# A minibinder against a Planococcaceae HEAT repeat domain-containing protein

The starting design was a 66-residue minibinder that laid its first helix across the target, a HEAT repeat domain-containing protein from Planococcaceae. The target sequence may represent just one domain.

Starting design: SVPLSNVELDKLEMIKNFLGRVASWGSKSLRAGTDPKEVLAEVRKHVNELIAVLKGVIASYERRAQ

Target: MDGQQLFFTTLRDWTPQDEATVLKMDYEARARVAKTIACAGLLIDLSLDQHTIVRESVAQNKNTPMRTLRRLAEEDLSSSVKQAAQRTLSSLI

Backbone model:
């Protein structure tokens, strides 16, 4: 994980420019960032990513909004994303 | 009437969250002395992006509700 990715994993005061920067990263970097962040709007955006690994990383993150986790568990096309979301929901309910 | 889908609802929540961040950034930037023209230009750019997302939500709903 490079320094830019490490920066976002600890960032608390997100700007719109920080969110845009993450969205322009390659899919592996977006997935790594999605696992740890607490920015709700960015997590929702990443939950709609084309790449299964990105959506799965969102599904593993306890900071992901509850409605988004439920949507991933119930409606995502990938069984691995659905299972990850269900596991996360079970840990929070 | 036809309800909004969960994807459509999530996009509305994302719009709300991102707009709040744009507003907070804009207020902080003005207090820090950033030129108001520059702040408003950046805010306008972000708001235009959110309008595009909202148009997508409306189009999605209209297709489903026909």
């Amino acid at each position: 994980m490079d320094g830019q990715q490490l920066f976002f994993t600890t960032l608390r005061d997100w700007t719109p420019q920080d969110e845009a920067t993450v969205l322009k990263m390659d899919y592996e970097a977006r997935a790594r960032v999605a696992k740890t962040i607490a920015c709700a709007g960015l997590l929702i955006d990443l939950s709609l990513d084309q790449h299964t690994i990105v959506r799965e990383s969102v599904a593993q993150n306890k900071n992901t909004p509850m409605r988004t986790l439920r949507r991933l568990a119930e409606e995502d096309l990938s069984s691995s994303v659905k299972q990850a979301a269900q596991r996360t929901l079970s840990s929070l309910i | 009437s036809v309800p909004l889908s969960n994807v459509e609802l999530d996009k509305l929540e994302m719009i709300k969250n991102f707009l709040g961040r744009v507003a907070s950034w804009g207020s902080k930037s003005l207090r820090a002395g950033t030129d108001p023209k520059e702040v408003l230009a950046e805010v306008r750019k972000h708001v235009n992006e959110l309008i595009a997302v909202l148009k997508g939500v409306i189009a999605s709903y209209e297709r489903r509700a026909q």

All structures and binding outcomes here were computed predictions, not measurements.

Near the start of helix 1, binder D10 formed salt bridges with target R67 and R71. In the middle, binder M14 and N17 lay against target G41. Farther along, binder F18, R21, V22 and W25 surrounded target P16, and binder K28 paired with target D13. From helix 2, binder H46 also touched target P16, while binder E42 hydrogen-bonded to target Q17.

Each design was compared with the working design, the best one up to that point.

## Design 1: H46F

H46F, in helix 2, was predicted to be advantageous. The histidine had touched only target P16, whereas the phenylalanine reached target Q17 as well. A slightly larger, nonpolar ring probably covered the proline and its neighbour better. This became the working design.

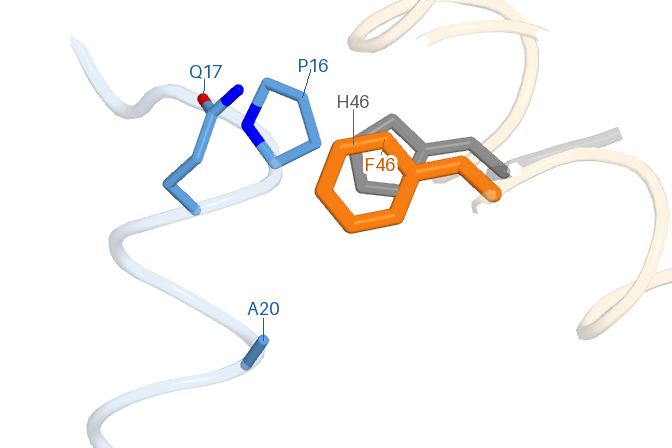
H46F, with the old side chain in gray, the new one in orange and target P16, Q17 and A20 in blue. In every panel, a dashed line is a polar contact in that particular model; only those that persist from model to model count as bonds in the text.

## Design 2: V7Q and F18T

Combining V7Q and F18T in helix 1 gave a design that ranked far lower. The glutamine kept the valine's contact with target L48 but lost target R71. The threonine hydrogen-bonded to target E19, in place of the ring's packing against target P16 and E19. Binder D10 also lost its contact with target I44 and its salt bridge to target R67, though it now lay against that arginine. Either change could have been responsible, and neither was kept.

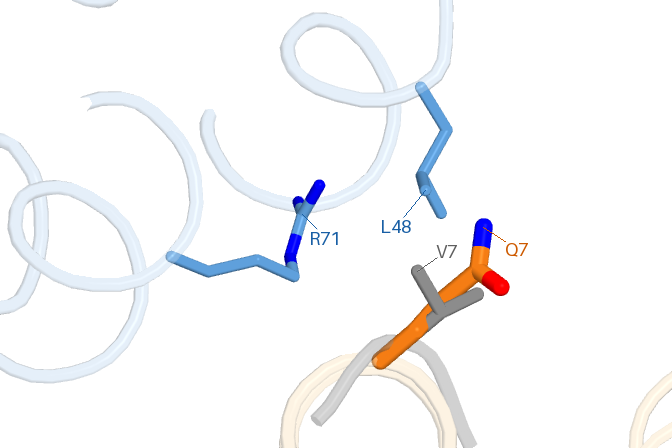
V7Q beside target L48 and R71.

## Design 3: V7Y and R21Y

V7Y with R21Y was predicted to be severely damaging. Binder V7 had rested on target L48 and R71, while binder R21 had lain along target W14, T15 and P16 and formed a salt bridge with target E19. The variant could not be placed reliably, so its contacts were unknown. A rigid ring may have been hard to fit at either site. Both changes were dropped.

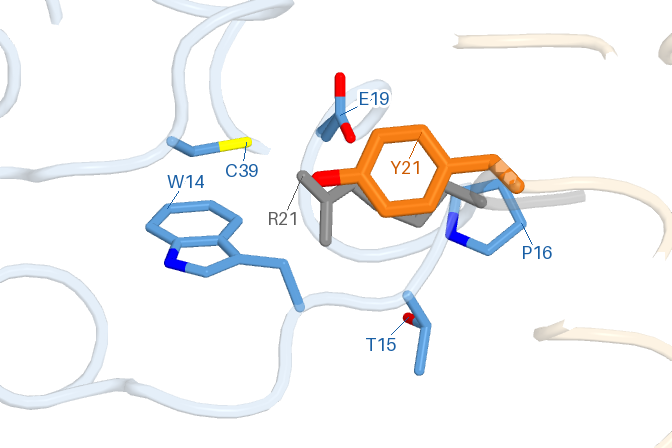
R21Y laid onto the earlier design's pose, with target W14, T15, P16, E19 and C39.

## Design 4: K11I and R21Y

The design carrying K11I and R21Y was expected to be a much weaker binder and was set aside. Binder K11 had leaned on target L48, but no trustworthy pose emerged to show what either new side chain did. Suspicion fell on R21Y, shared with the previous design, although it was never tested alone.

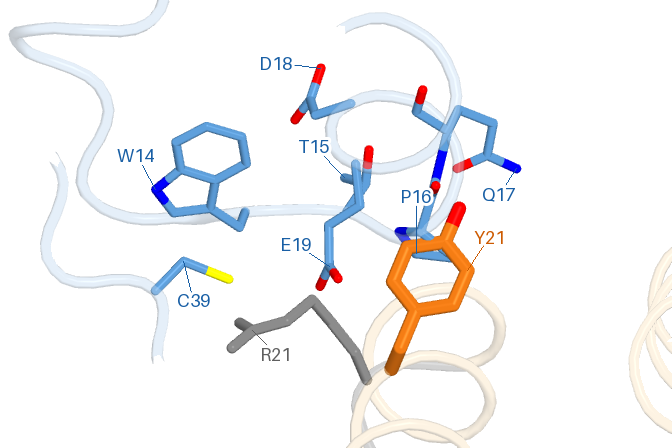
R21Y overlaid on the earlier design's pose, near target residues W14 through E19 and C39.

## Design 5: D10E

D10E ranked far lower. The aspartate had sat against target I44, hydrogen-bonded to target T68 and paired with target R67 and R71. With glutamate, the binder's placement became uncertain. Since the charge was unchanged, the likely problem was length: one extra methylene could have pushed the carboxylate out of line with its partners. Binder D10 stayed.

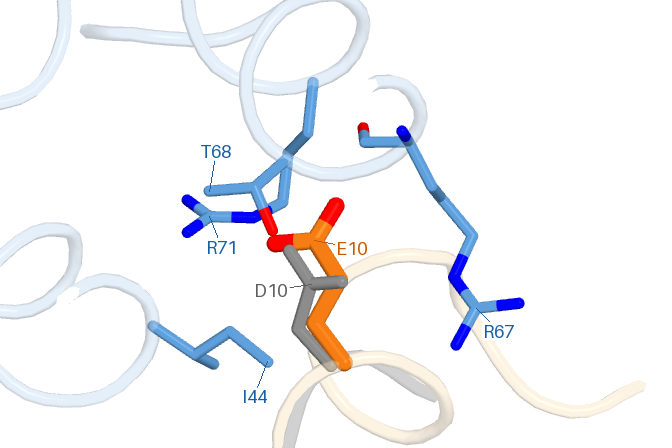
D10E superimposed on the earlier design's pose, among target I44, R67, T68 and R71.

## Design 6: K28E

K28E was predicted to be damaging. The lysine had formed a salt bridge with target D13, while the glutamate found no lasting partner, and binder R21 lost touch with target T15. Reversing the charge presumably turned an attraction into a repulsion, and the working design kept its lysine.

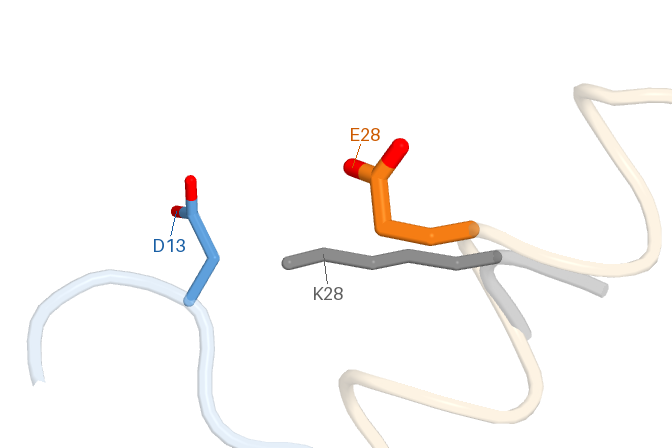
K28E next to target D13.

## Design 7: F18H and R21W

With F18H and R21W together, the design was expected to be a far weaker binder. Both original residues had touched target P16 and E19, and the arginine had supplied a salt bridge that tryptophan cannot make. The new pose was too uncertain to read contacts from. The result fitted a poor tolerance for rings at binder position 21, but F18H may have contributed. Neither change went forward.

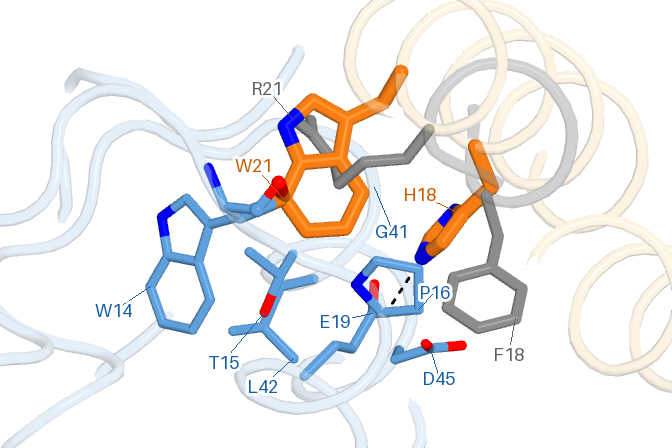
R21W and F18H with target W14, T15, P16, E19, G41, L42 and D45.

## Design 8: L9V

L9V was predicted to be tolerated, ranking about level with the working design. The leucine had only grazed target R67. The valine sat against it more fully, but binder E13 lost a salt bridge to the same arginine, so the effects may have cancelled. The leucine was retained.

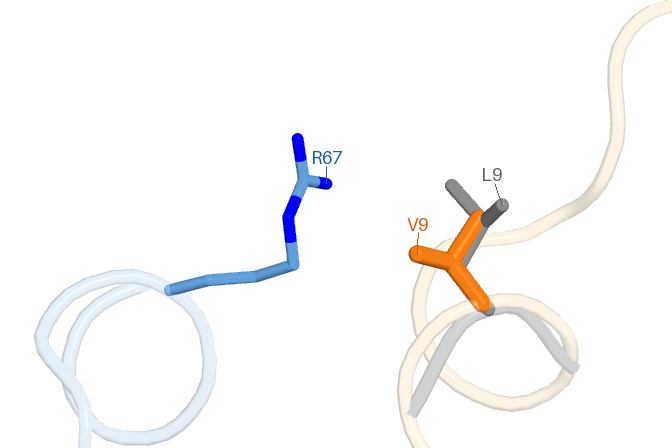
L9V alongside target R67.

## Design 9: N17H

N17H, midway along helix 1, ranked higher. The asparagine had touched target G41 alone, and the histidine covered target A40 too. Binder L9 also made a backbone hydrogen bond to target R67. Alanine and glycine leave a shallow surface, which a flat ring plausibly suited. N17H joined H46F in the working design.

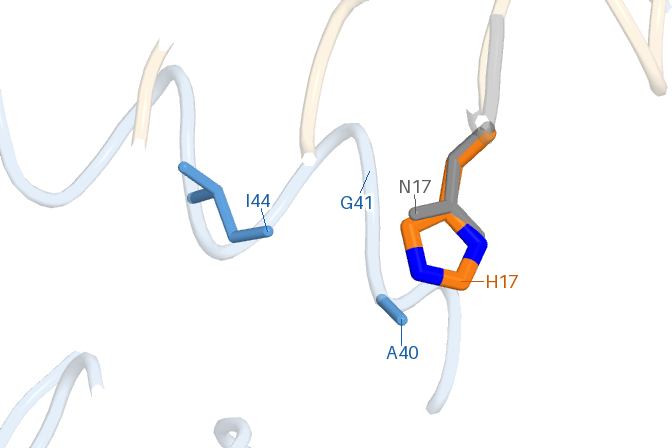
N17H near target A40, G41 and I44.

## Design 10: K11M and F46V

The pair K11M and F46V was predicted to be strongly damaging and was discarded. The methionine only brushed target L48, where the lysine had rested. The valine still touched target P16 and Q17, and helix 2 gained contacts, including binder E49 with target K24 and binder V53 with target L23. Binder H17, however, lost target A40. The binder may have shifted, but these contacts did not readily explain so large a drop or single out either change.

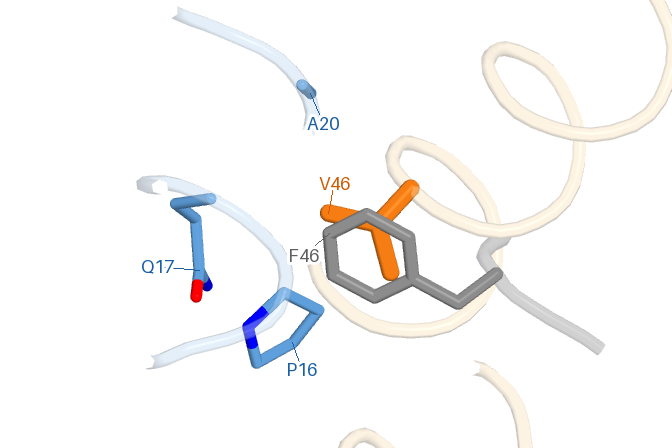
F46V with target P16, Q17 and A20.

## Design 11: F18K and T34K

F18K with T34K was expected to give a stronger binder. The phenylalanine had faced target P16 and E19, whereas the lysine lay against target G41 and D45 and formed a salt bridge with the latter. Binder position 34, in a loop, had no persistent target contact before or after. The new charge pair was a plausible explanation, though the changes were not tested separately. Both entered the working design.

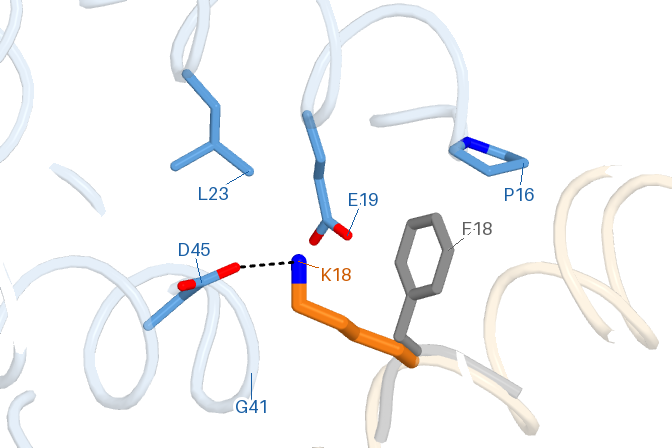
F18K among target P16, E19, L23, G41 and D45.

## Design 12: W25Q

W25Q ranked lower. The tryptophan had spanned target T15, P16 and Q17, and the glutamine reached only the first two. Binder R21 lost its hydrogen bond to the backbone of target W14 and its packing against target E19, while binder V7 came away from target L48. The broad indole may have helped seat the whole helix, and it was kept.

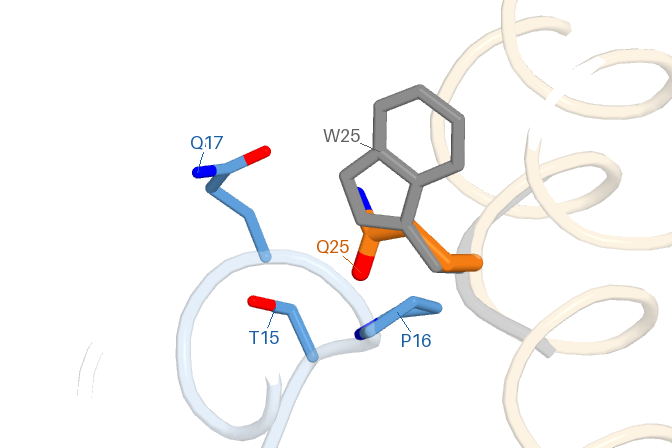
W25Q beside target T15, P16 and Q17.

## Design 13: H17N and K18F

H17N and K18F, which restored two starting residues, were predicted to be highly damaging. The asparagine gave up target A40, the phenylalanine returned to target P16 and E19 at the expense of the salt bridge to target D45, and binder M14 lost target G41. With T34K still present, this supported the joint value of binder H17 and K18 without dividing the credit. Both remained in the working design.

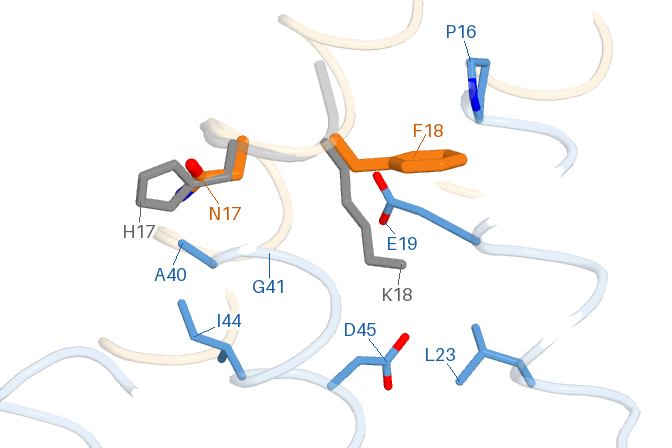
K18F and H17N with target P16, E19, L23, A40, G41, I44 and D45.

## Design 14: F46Y

The F46Y design was expected to be a weaker binder and was not adopted. The tyrosine stayed on target P16 but exchanged target Q17 for target E19, to which it hydrogen-bonded. Binder K18 also gained contact with that glutamate. Meanwhile, binder D10 lost target I44, and binder R21 lost target T15 and its hydrogen bond to target W14. Accommodating the hydroxyl seemed to cost more than the new bond returned.

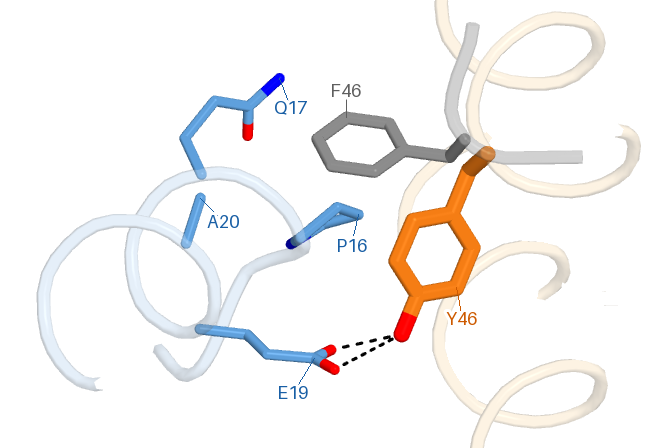
F46Y near target P16, Q17, E19 and A20.

## Design 15: R21M

R21M was predicted to be tolerated, with essentially no change in rank. The methionine lay along target W14, T15, P16 and E19 as the arginine had, but without the salt bridge or the hydrogen bond to the target backbone. This suggested that a long, flexible chain mattered more here than charge. The working design kept its arginine.

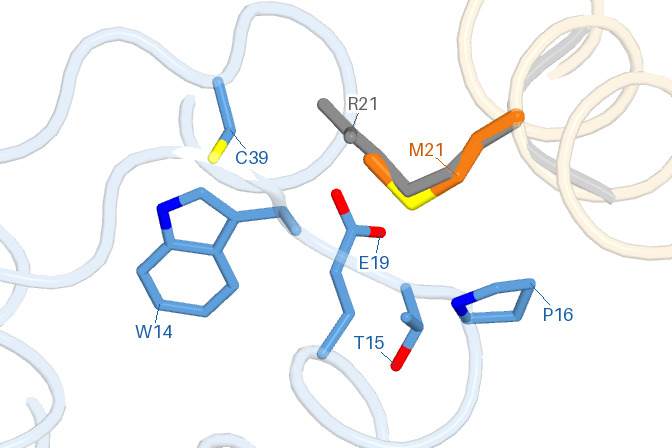
R21M alongside target W14, T15, P16, E19 and C39.

## Design 16: M14W

M14W ranked far lower and was rejected. The tryptophan touched target G41, I44 and D45, just as the methionine had. However, binder D10 lost target I44, and binder K18 no longer packed against target G41 and D45. The bulky ring probably crowded these neighbours, each one helical turn away.

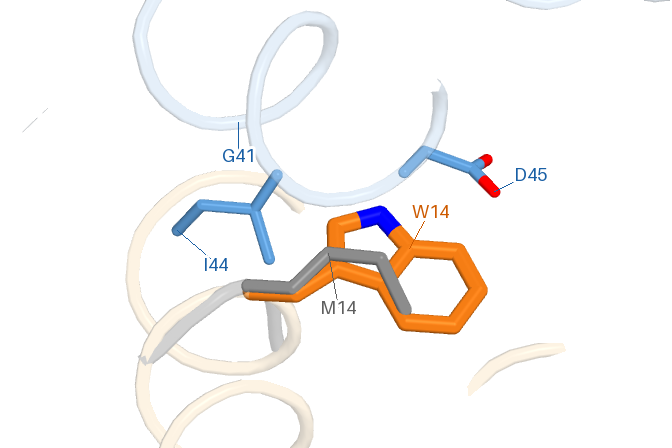
Binder M14W with target G41, I44 and D45.

## The final design

Design 11, carrying N17H, F18K, T34K and H46F, was the best overall. It ranked far higher than the starting design, and its interface was predicted with confidence.

Final sequence: SVPLSNVELDKLEMIKHKLGRVASWGSKSLRAGKDPKEVLAEVRKFVNELIAVLKGVIASYERRAQ

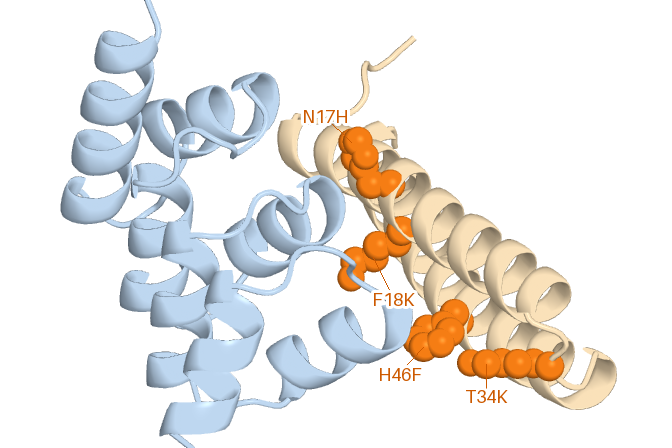
The whole final complex, with the target in pale blue, the binder in pale orange and the side chains that differ from the start as orange spheres.

## What the predictions favored

The predictions favored a helix with charges matched to the target: a short aspartate at binder position 10 for target T68 and R71, and a lysine at binder position 28 for target D13. A lysine at binder position 18, facing target D45, also appeared useful, though it was only tested alongside other changes.

Rings were favored at three binder positions: histidine at 17 over target A40 and G41, and tryptophan at 25 and phenylalanine at 46 around target P16 and Q17. Flexible chains suited two others, with methionine at 14 and either arginine or methionine at 21.

The binder changes to avoid were lengthening D10, reversing the charge of K28, putting tryptophan at 14, replacing W25 with glutamine and adding a hydroxyl to F46. Aromatic residues at 21, valine at 46 and the substitutions at 7 and 11 also fared poorly, but only in paired changes, so their individual costs remained uncertain.